Q: The target is a DUF1844 domain-containing protein from Archaea, possibly just one domain of it: MFQDKETETFFTVVHMFQRSAMANLGLLEHPEGGLKFNFSEAKDIIDILRMLQNKTQGNLDASAEAMLKGVISELQMQFMQGPKRKKRMEEEEANMQNVRQTFENPRQAPVEDVSSEE

The starting binder is a nanobody, numbered sequentially along its chain: DVQLVESGGGLVNPGGSLRLSCAASGRTFGIFSMGWFRQAPGKEREFVVAIDRDGITLDAVSLEGRFTISRDNAKNTVYLQINSLRPEDTAVYYCASYLLRLPTPSFAPKFVDYWGQGTLVTVSS

A model of the two together, with the target as the first chain:
């Protein structure tokens, strides 16, 4: 339990921003399908959380301070890994499209020649 | 999109043991803390145990260490071992996942991001 109601409410806000940042880093699936990447928005959200950390310095107990630091550190790590995650997902989609094209249009087979048969 | 499916509930005798499982779907299992809550008839849902992604655990002090959580990241599965079962442990047990790290949010259901459907444990009196 948080030590007081205001600290609990503060972490309700932190949690909302954490989810929003994760959704822009391809870690939470969008309700309408697929994973989304918006690194500019994710960075802005992380900067908001760092601003909250700076502005609450000296006003959070040790447990709350450690938790906020942990949220920010995790998001920074996921942000740094985001471009590699996005590239990996794009390569998987391209491979699936190449396989589909090979079966549908054999004369346009990609460099990895996979002869389609009927 | 995370789905949690509990299993292993049932009827047990007092003093017995039971192991519950929670299978999680999705590629992001490893970023969540995982936990177990329970809800007895006529009572509010209460925290039992939690484990964060680094394997650090926290349990409710009132349960006297009878509840042990573990996770298997290779299988995307979380386990709850319940020992020395008492009639008061009769409840629906819910698997939960949440993004916040331990220790603080594991006490508050409002910070849970995904809930399972629950599995009933009945301890005969």
């Amino acid at each position: 339990m948080f030590q007081d109601k205001e600290t609990e409410t503060f972490f309700t806000v932190v949690h909302m921003f954490q989810r929003s940042a994760m959704a822009n880093l391809g870690l939470l699936e969008h309700p309408e399908g697929g994973l989304k990447f918006n690194f500019s928005e994710a960075k802005d959200i992380i900067d908001i959380l760092r601003m909250l950390q700076n502005k609450t310095q000296g006003n959070l107990d040790a447990s709350a301070e450690a938790m906020l630091k942990g949220v920010i550190s995790e998001l920074q790590m996921q942000f740094m890994q985001g471009p590699k995650r996005k590239k990996r997902m794009e390569e998987e989609e391209a491979n699936m499209q190449n396989v589909r094209q090979t079966f549908e249009n054999p004369r346009q087979a990609p460099v990895e020649d996979v002869s389609s048969e009927e | 999109d995370v789905q949690l499916v509990e299993s292993g509930g049932g009827l047990v005798n007092p003093g017995g043991s039971l192991r519950l499982s929670c299978a999680a779907s999705g590629r992001t299992f490893g970023i969540f803390s995982m936990g177990w809550f329970r809800q007895a008839p006529g009572k509010e849902r209460e925290f039992v145990v939690a484990i964060d992604r680094d394997g650090i655990t926290l349990d409710a002090v009132s349960l006297e260490g009878r509840f042990t959580i573990s996770r298997d990241n290779a299988k995307n599965t979380v386990y709850l071992q319940i020992n020395s079962l008492r009639p008061e442990d009769t409840a629906v047990y819910y698997c939960a996942s949440y993004l916040l790290r331990l220790p603080t949010p594991s006490f508050a259901p409002k910070f849970v991001d995904y809930w399972g459907q629950g599995t009933l444990v009945t301890v005969s009196s």

A: Every structure and binding change here is computed by a predictive model, not measured.

Q: The first design is Asp113Leu, in the binder's CDR3. The aspartate hydrogen-bonds to target His15 and forms a salt bridge with Arg19. What is this likely to do to binding?

A: Likely diminish it. Leucine rests against target Arg19 and Leu28, and binder Tyr114 gains contact with Leu28, but both polar links disappear, as does a salt bridge from binder Arg27 to target Glu92. Nonpolar contact seems a poor substitute for pairing with Arg19. The starting binder remains the reference.

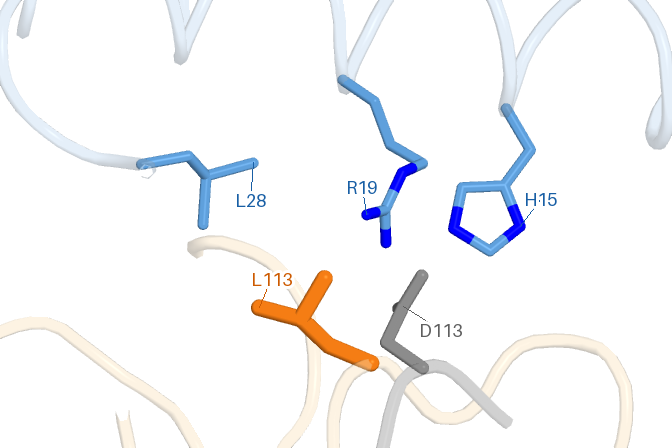
Asp113Leu beside target His15, Arg19 and Leu28, with the old side chain gray, the new one orange and target residues blue. Each close-up shows one of several predicted models, with close polar atoms joined by dashes; the discussion ignores those that don't recur across predictions.

Q: Arg53, in CDR2, forms a salt bridge with target Glu74. Phe111, in CDR3, nestles against target Phe2, Glu8, Phe11, Thr12 and His15. Is Arg53Tyr/Phe111Met beneficial, detrimental or neutral?

A: Strongly detrimental, by prediction, so neither replacement stays. The model finds no reliable placement for the binder. Losing the charge pair or the aromatic ring could be responsible; this design cannot separate them.

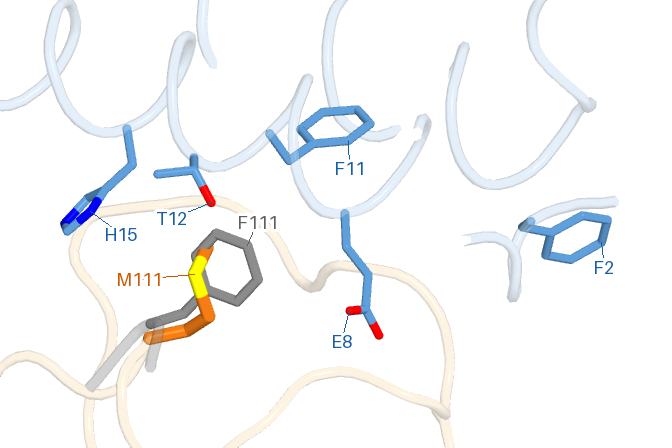
Phe111Met with target Phe2, Glu8, Phe11, Thr12 and His15.

Q: In CDR3, Arg101 pairs with target Glu74, while Thr104 hydrogen-bonds to Ser63 and touches Met67. Does the binder attach better after Arg101Pro/Thr104Pro?

A: Yes, it is predicted to, and this becomes the reference. Pro101 lies against target Met67 and Val71, while Pro104 only grazes Met1. Nonpolar contact and a stiffer loop may outweigh the lost polar bonds, though neither proline can be credited alone.

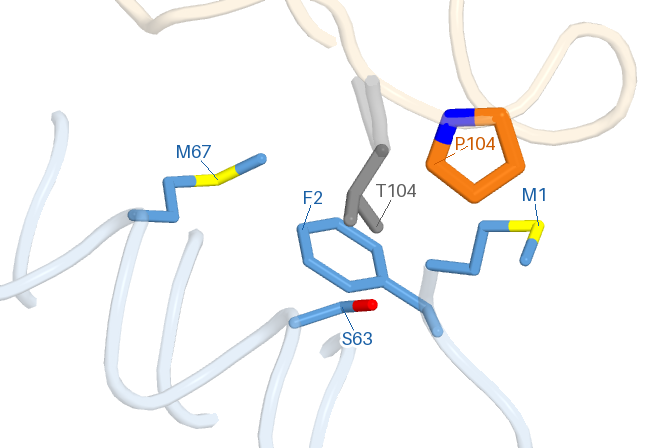
Thr104Pro with target Met1, Phe2, Ser63 and Met67.

Q: What is Phe111Glu likely to do, at the ring lying among target Phe2, Phe11 and His15?

A: Likely diminish binding sharply, so it is dropped. No dependable complex emerges. A carboxylate would probably be costly to bury among those rings, especially near the target's own Glu8.

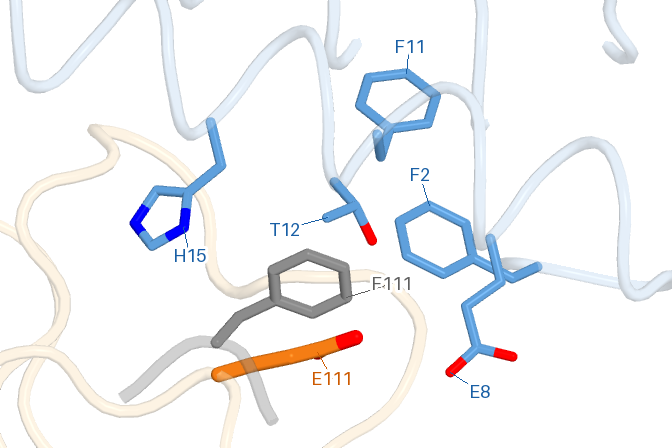
Phe111Glu, laid onto the earlier design's pose, with target Phe2, Glu8, Phe11, Thr12 and His15.

Q: How would you label Phe111His, at that same aromatic patch?

A: Highly detrimental in the model, which again cannot settle on a binding arrangement. Histidine keeps a flat ring but is smaller and more polar, suggesting that aromaticity alone is insufficient. Phenylalanine stays.

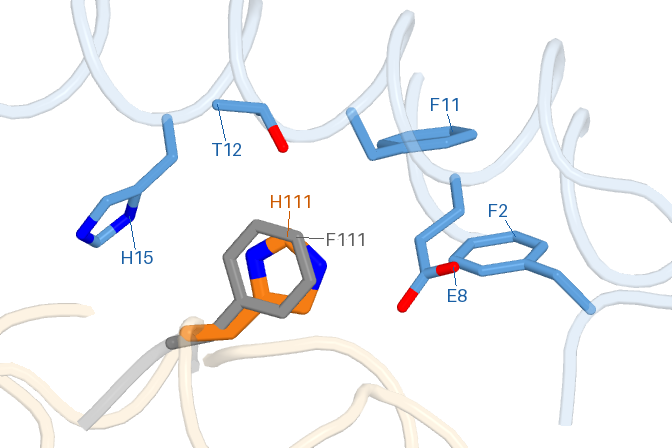
Phe111His with target Phe2, Glu8, Phe11, Thr12 and His15.

Q: Tyr114, in CDR3, leans on target Leu28. Is attachment better with Tyr114Arg?

A: No, it is expected to be much weaker, and the reference stands. Arginine brings positive charge close to target Arg19, and binder Asp113 loses its hydrogen bond to His15. Repulsion probably unsettles this corner of the interface.

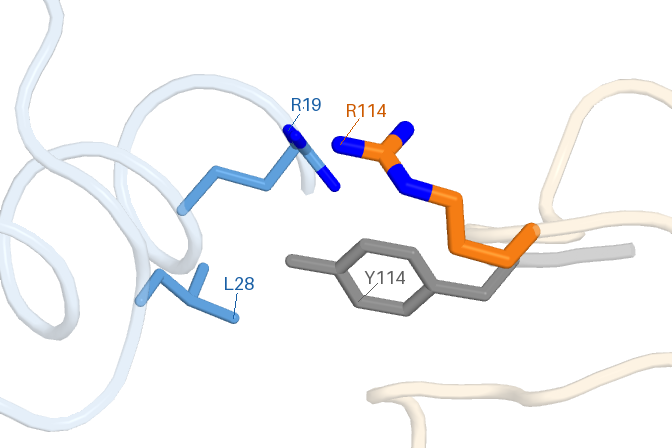
Tyr114Arg with target Arg19 and Leu28.

Q: Leu102, in CDR3, only brushes target Met67. What should Leu102Ala do to binding?

A: Likely reduce it, so leucine is kept. Alanine makes no lasting contact with the target. So faint a lost contact hardly explains the result; leucine may also support the loop's shape.

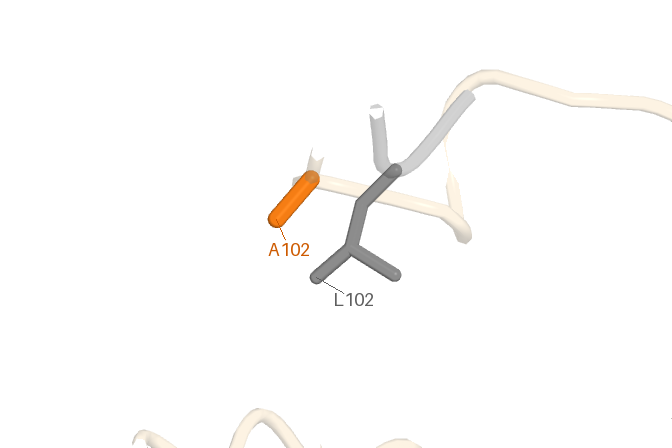
Leu102Ala, with no target residue near enough to draw.

Q: Pro105, also in CDR3, has no persistent contact with the target. Which label fits Pro105Gly?

A: Beneficial, according to the prediction, making this the new reference. Glycine also stays clear of the target, but binder Leu100 now meets target Met67, and binder Pro103 meets Met1 and Met67. A freer backbone plausibly lets these neighbors settle onto the methionines.

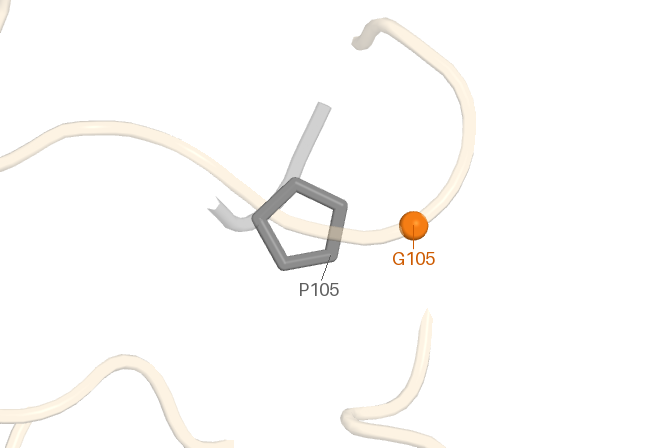
Pro105Gly, with the old binder laid onto the new pose and no target residue near enough to draw.

Q: Leu100, in CDR3, sits against target His15 and Met67. Does Leu100Arg make the binder hold more tightly?

A: No, the predicted hold is far weaker, with no trustworthy docking position. A long, charged side chain probably fits badly where a compact, nonpolar one lay. The replacement is discarded.

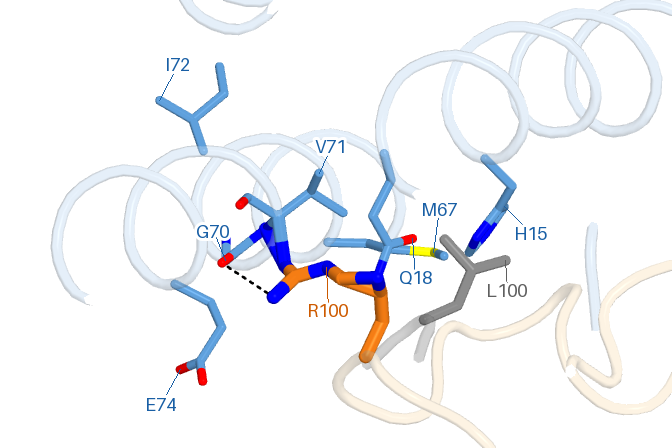
Leu100Arg with target His15, Gln18, Met67, Val71 and Glu74 among the surrounding residues.

Q: Tyr98, in CDR3, makes no consistent contact with the target. What is the likely effect of Tyr98Thr?

A: Likely enhanced binding, and the design takes over as reference. Threonine just skims target His15, while binder Ile31 loses its firm contact with target Leu27. These contacts do not explain the gain, though a smaller side chain might give the loop room.

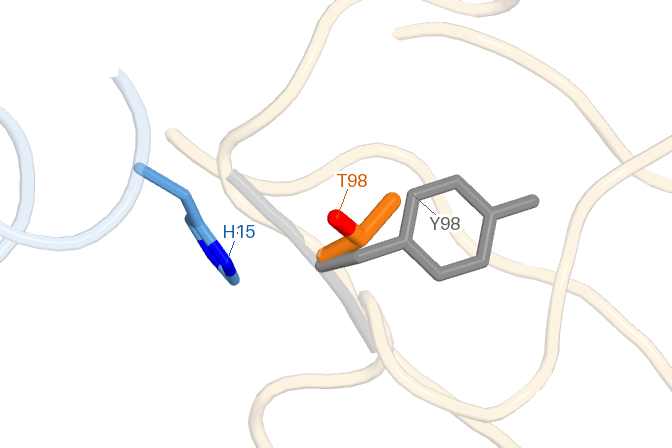
Tyr98Thr with target His15.

Q: Leu99, in CDR3, contacts target Gln18, Arg19 and Met22, with a backbone hydrogen bond to Gln18. Is Leu99Phe beneficial, detrimental or neutral?

A: Detrimental, as modelled, so leucine remains. Phenylalanine keeps the backbone bond and Met22, but trades close contact with Gln18 and Arg19 for Leu28. Binder Ile31 regains target Leu27, and binder Lys110 swaps its salt bridge with target Glu8 for a hydrogen bond to Thr12. The larger ring seems to shift the fit.

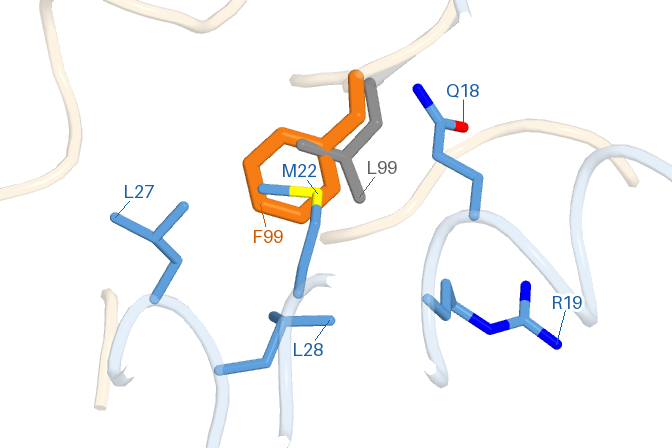
Leu99Phe with target Gln18, Arg19, Met22, Leu27 and Leu28.

Q: Phe32, in CDR1, lightly touches target Leu28, and Phe111 now reaches target Met1 as well as its earlier partners. Does Phe32Leu/Phe111Tyr improve attachment?

A: No, computed binding falls steeply, and both are rejected. Leu32 loses touch with the target. Tyr111 keeps Met1 and Phe2 and hydrogen-bonds to Glu8's backbone, but slips away from Phe11, Thr12 and His15. Binder Arg53, Leu99 and Phe107 also lose contacts, although Arg27 gains target Met89. Either replacement could contribute.

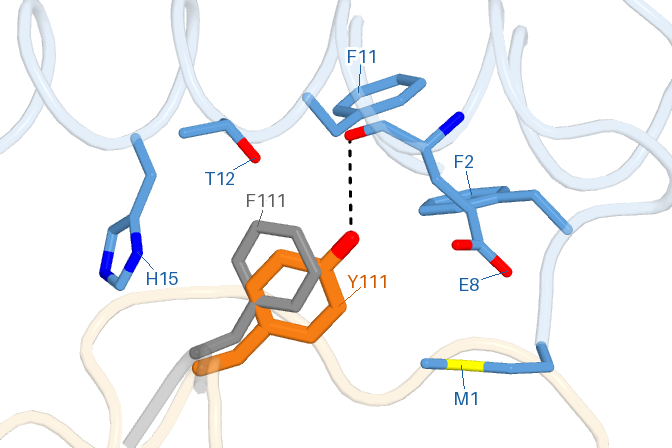
Phe111Tyr with target Met1, Phe2, Glu8, Phe11, Thr12 and His15.

Q: What is Phe111Tyr likely to do alone, at that same site spanning target Met1 to His15?

A: Likely weaken binding greatly, so this replacement suffices for a large loss and is not kept. Tyrosine touches Met1, Phe2 and Phe11 and again bonds to Glu8's backbone, but gives up Thr12 and His15. The hydroxyl apparently displaces the ring from a snug, nonpolar seat.

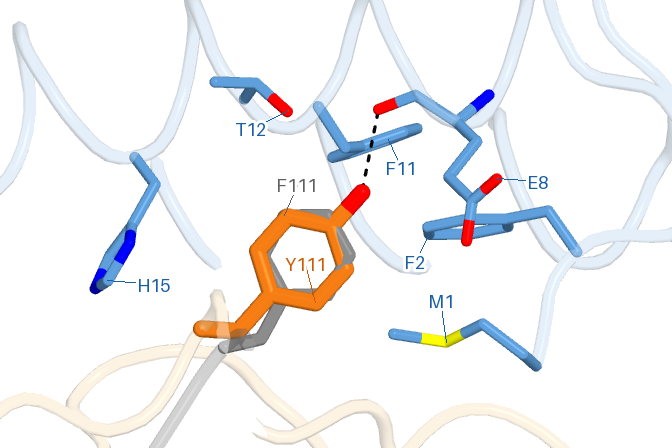
Phe111Tyr as a single replacement, with target Met1, Phe2, Glu8, Phe11, Thr12 and His15.

Q: Ile31, in CDR1, lies at the fringe of target Met22, Leu27, Glu74 and Gln78, and Leu100 rests on His15. What label does Ile31Asn/Leu100Asn get?

A: Severely detrimental, the model suggests, and the binder's position becomes uncertain. Both replacements turn nonpolar side chains polar. That fits the Leu100Arg result, but the blame cannot be divided. The reference is unchanged.

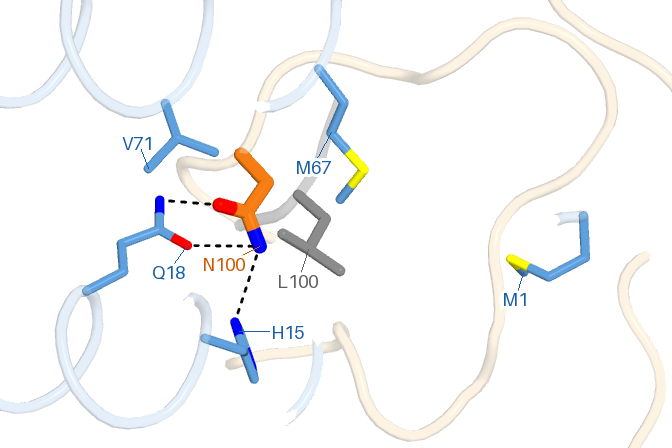
Leu100Asn with target Met1, His15, Gln18, Met67 and Val71.

Q: Phe32 grazes target Leu28, and Phe107, in CDR3, lies on target Met1. Does the binder attach better after Phe32Trp/Phe107Arg?

A: No, it is predicted to attach much less well, so neither is adopted. Trp32 presses on Leu28 and Arg107 still reaches Met1, but binder Pro103 and Phe111 lose Met1, and Pro101 loses target Gly70. Added charge may disrupt the cluster around Met1, or tryptophan's bulk may shift the binder.

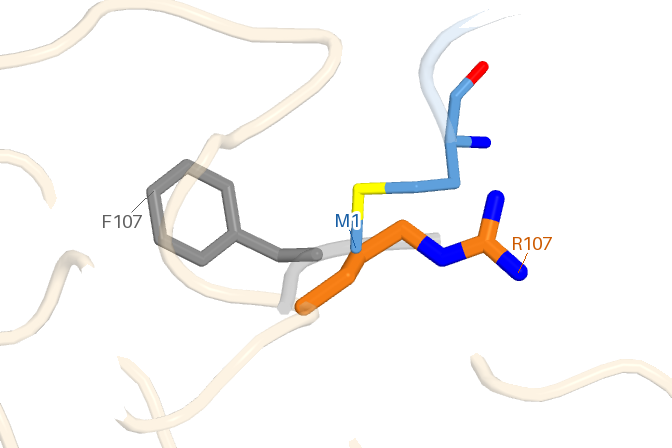
Phe107Arg with target Met1.

Q: Which design is best overall?

A: The one carrying Tyr98Thr/Arg101Pro/Thr104Pro/Pro105Gly, with a confidently modelled interface and far better predicted binding than the start: DVQLVESGGGLVNPGGSLRLSCAASGRTFGIFSMGWFRQAPGKEREFVVAIDRDGITLDAVSLEGRFTISRDNAKNTVYLQINSLRPEDTAVYYCASTLLPLPPGSFAPKFVDYWGQGTLVTVSS

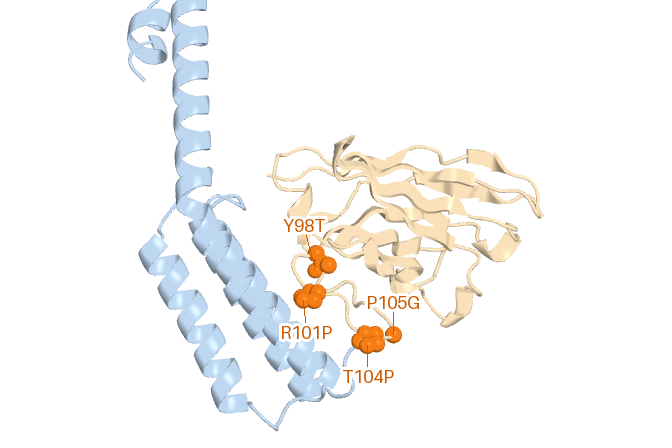
The final complex, with the target pale blue, the binder pale orange and side chains that differ from the start as orange spheres.

Q: What does this target want from a binder?

A: The predictions favor a largely nonpolar CDR3 with well-placed charges at its edges. Phe111 fills the patch formed by target Met1, Phe2, Glu8, Phe11, Thr12 and His15. Leu99 covers target Gln18, Arg19 and Met22, Leu100 meets His15, and Tyr114 meets Leu28. Binder prolines 101, 103 and 104 lie along target Ser63, Met67, Gly70 and Val71, with Pro103 and Phe107 on Met1. Leu102, a small residue at 98 and glycine at 105 are favored, probably through loop shape.

Binder Asp113 supplies the negative charge that suits target Arg19 and His15. Binder Arg27, Arg53 and Lys110 pair with target Glu92, Glu74 and Glu8 respectively, though none is varied alone.

The predictions argue against polar side chains at binder positions 100 and 111, even an added hydroxyl on Phe111, and against a bulky ring at 99, removing the acid at 113, or placing positive charge near target Arg19.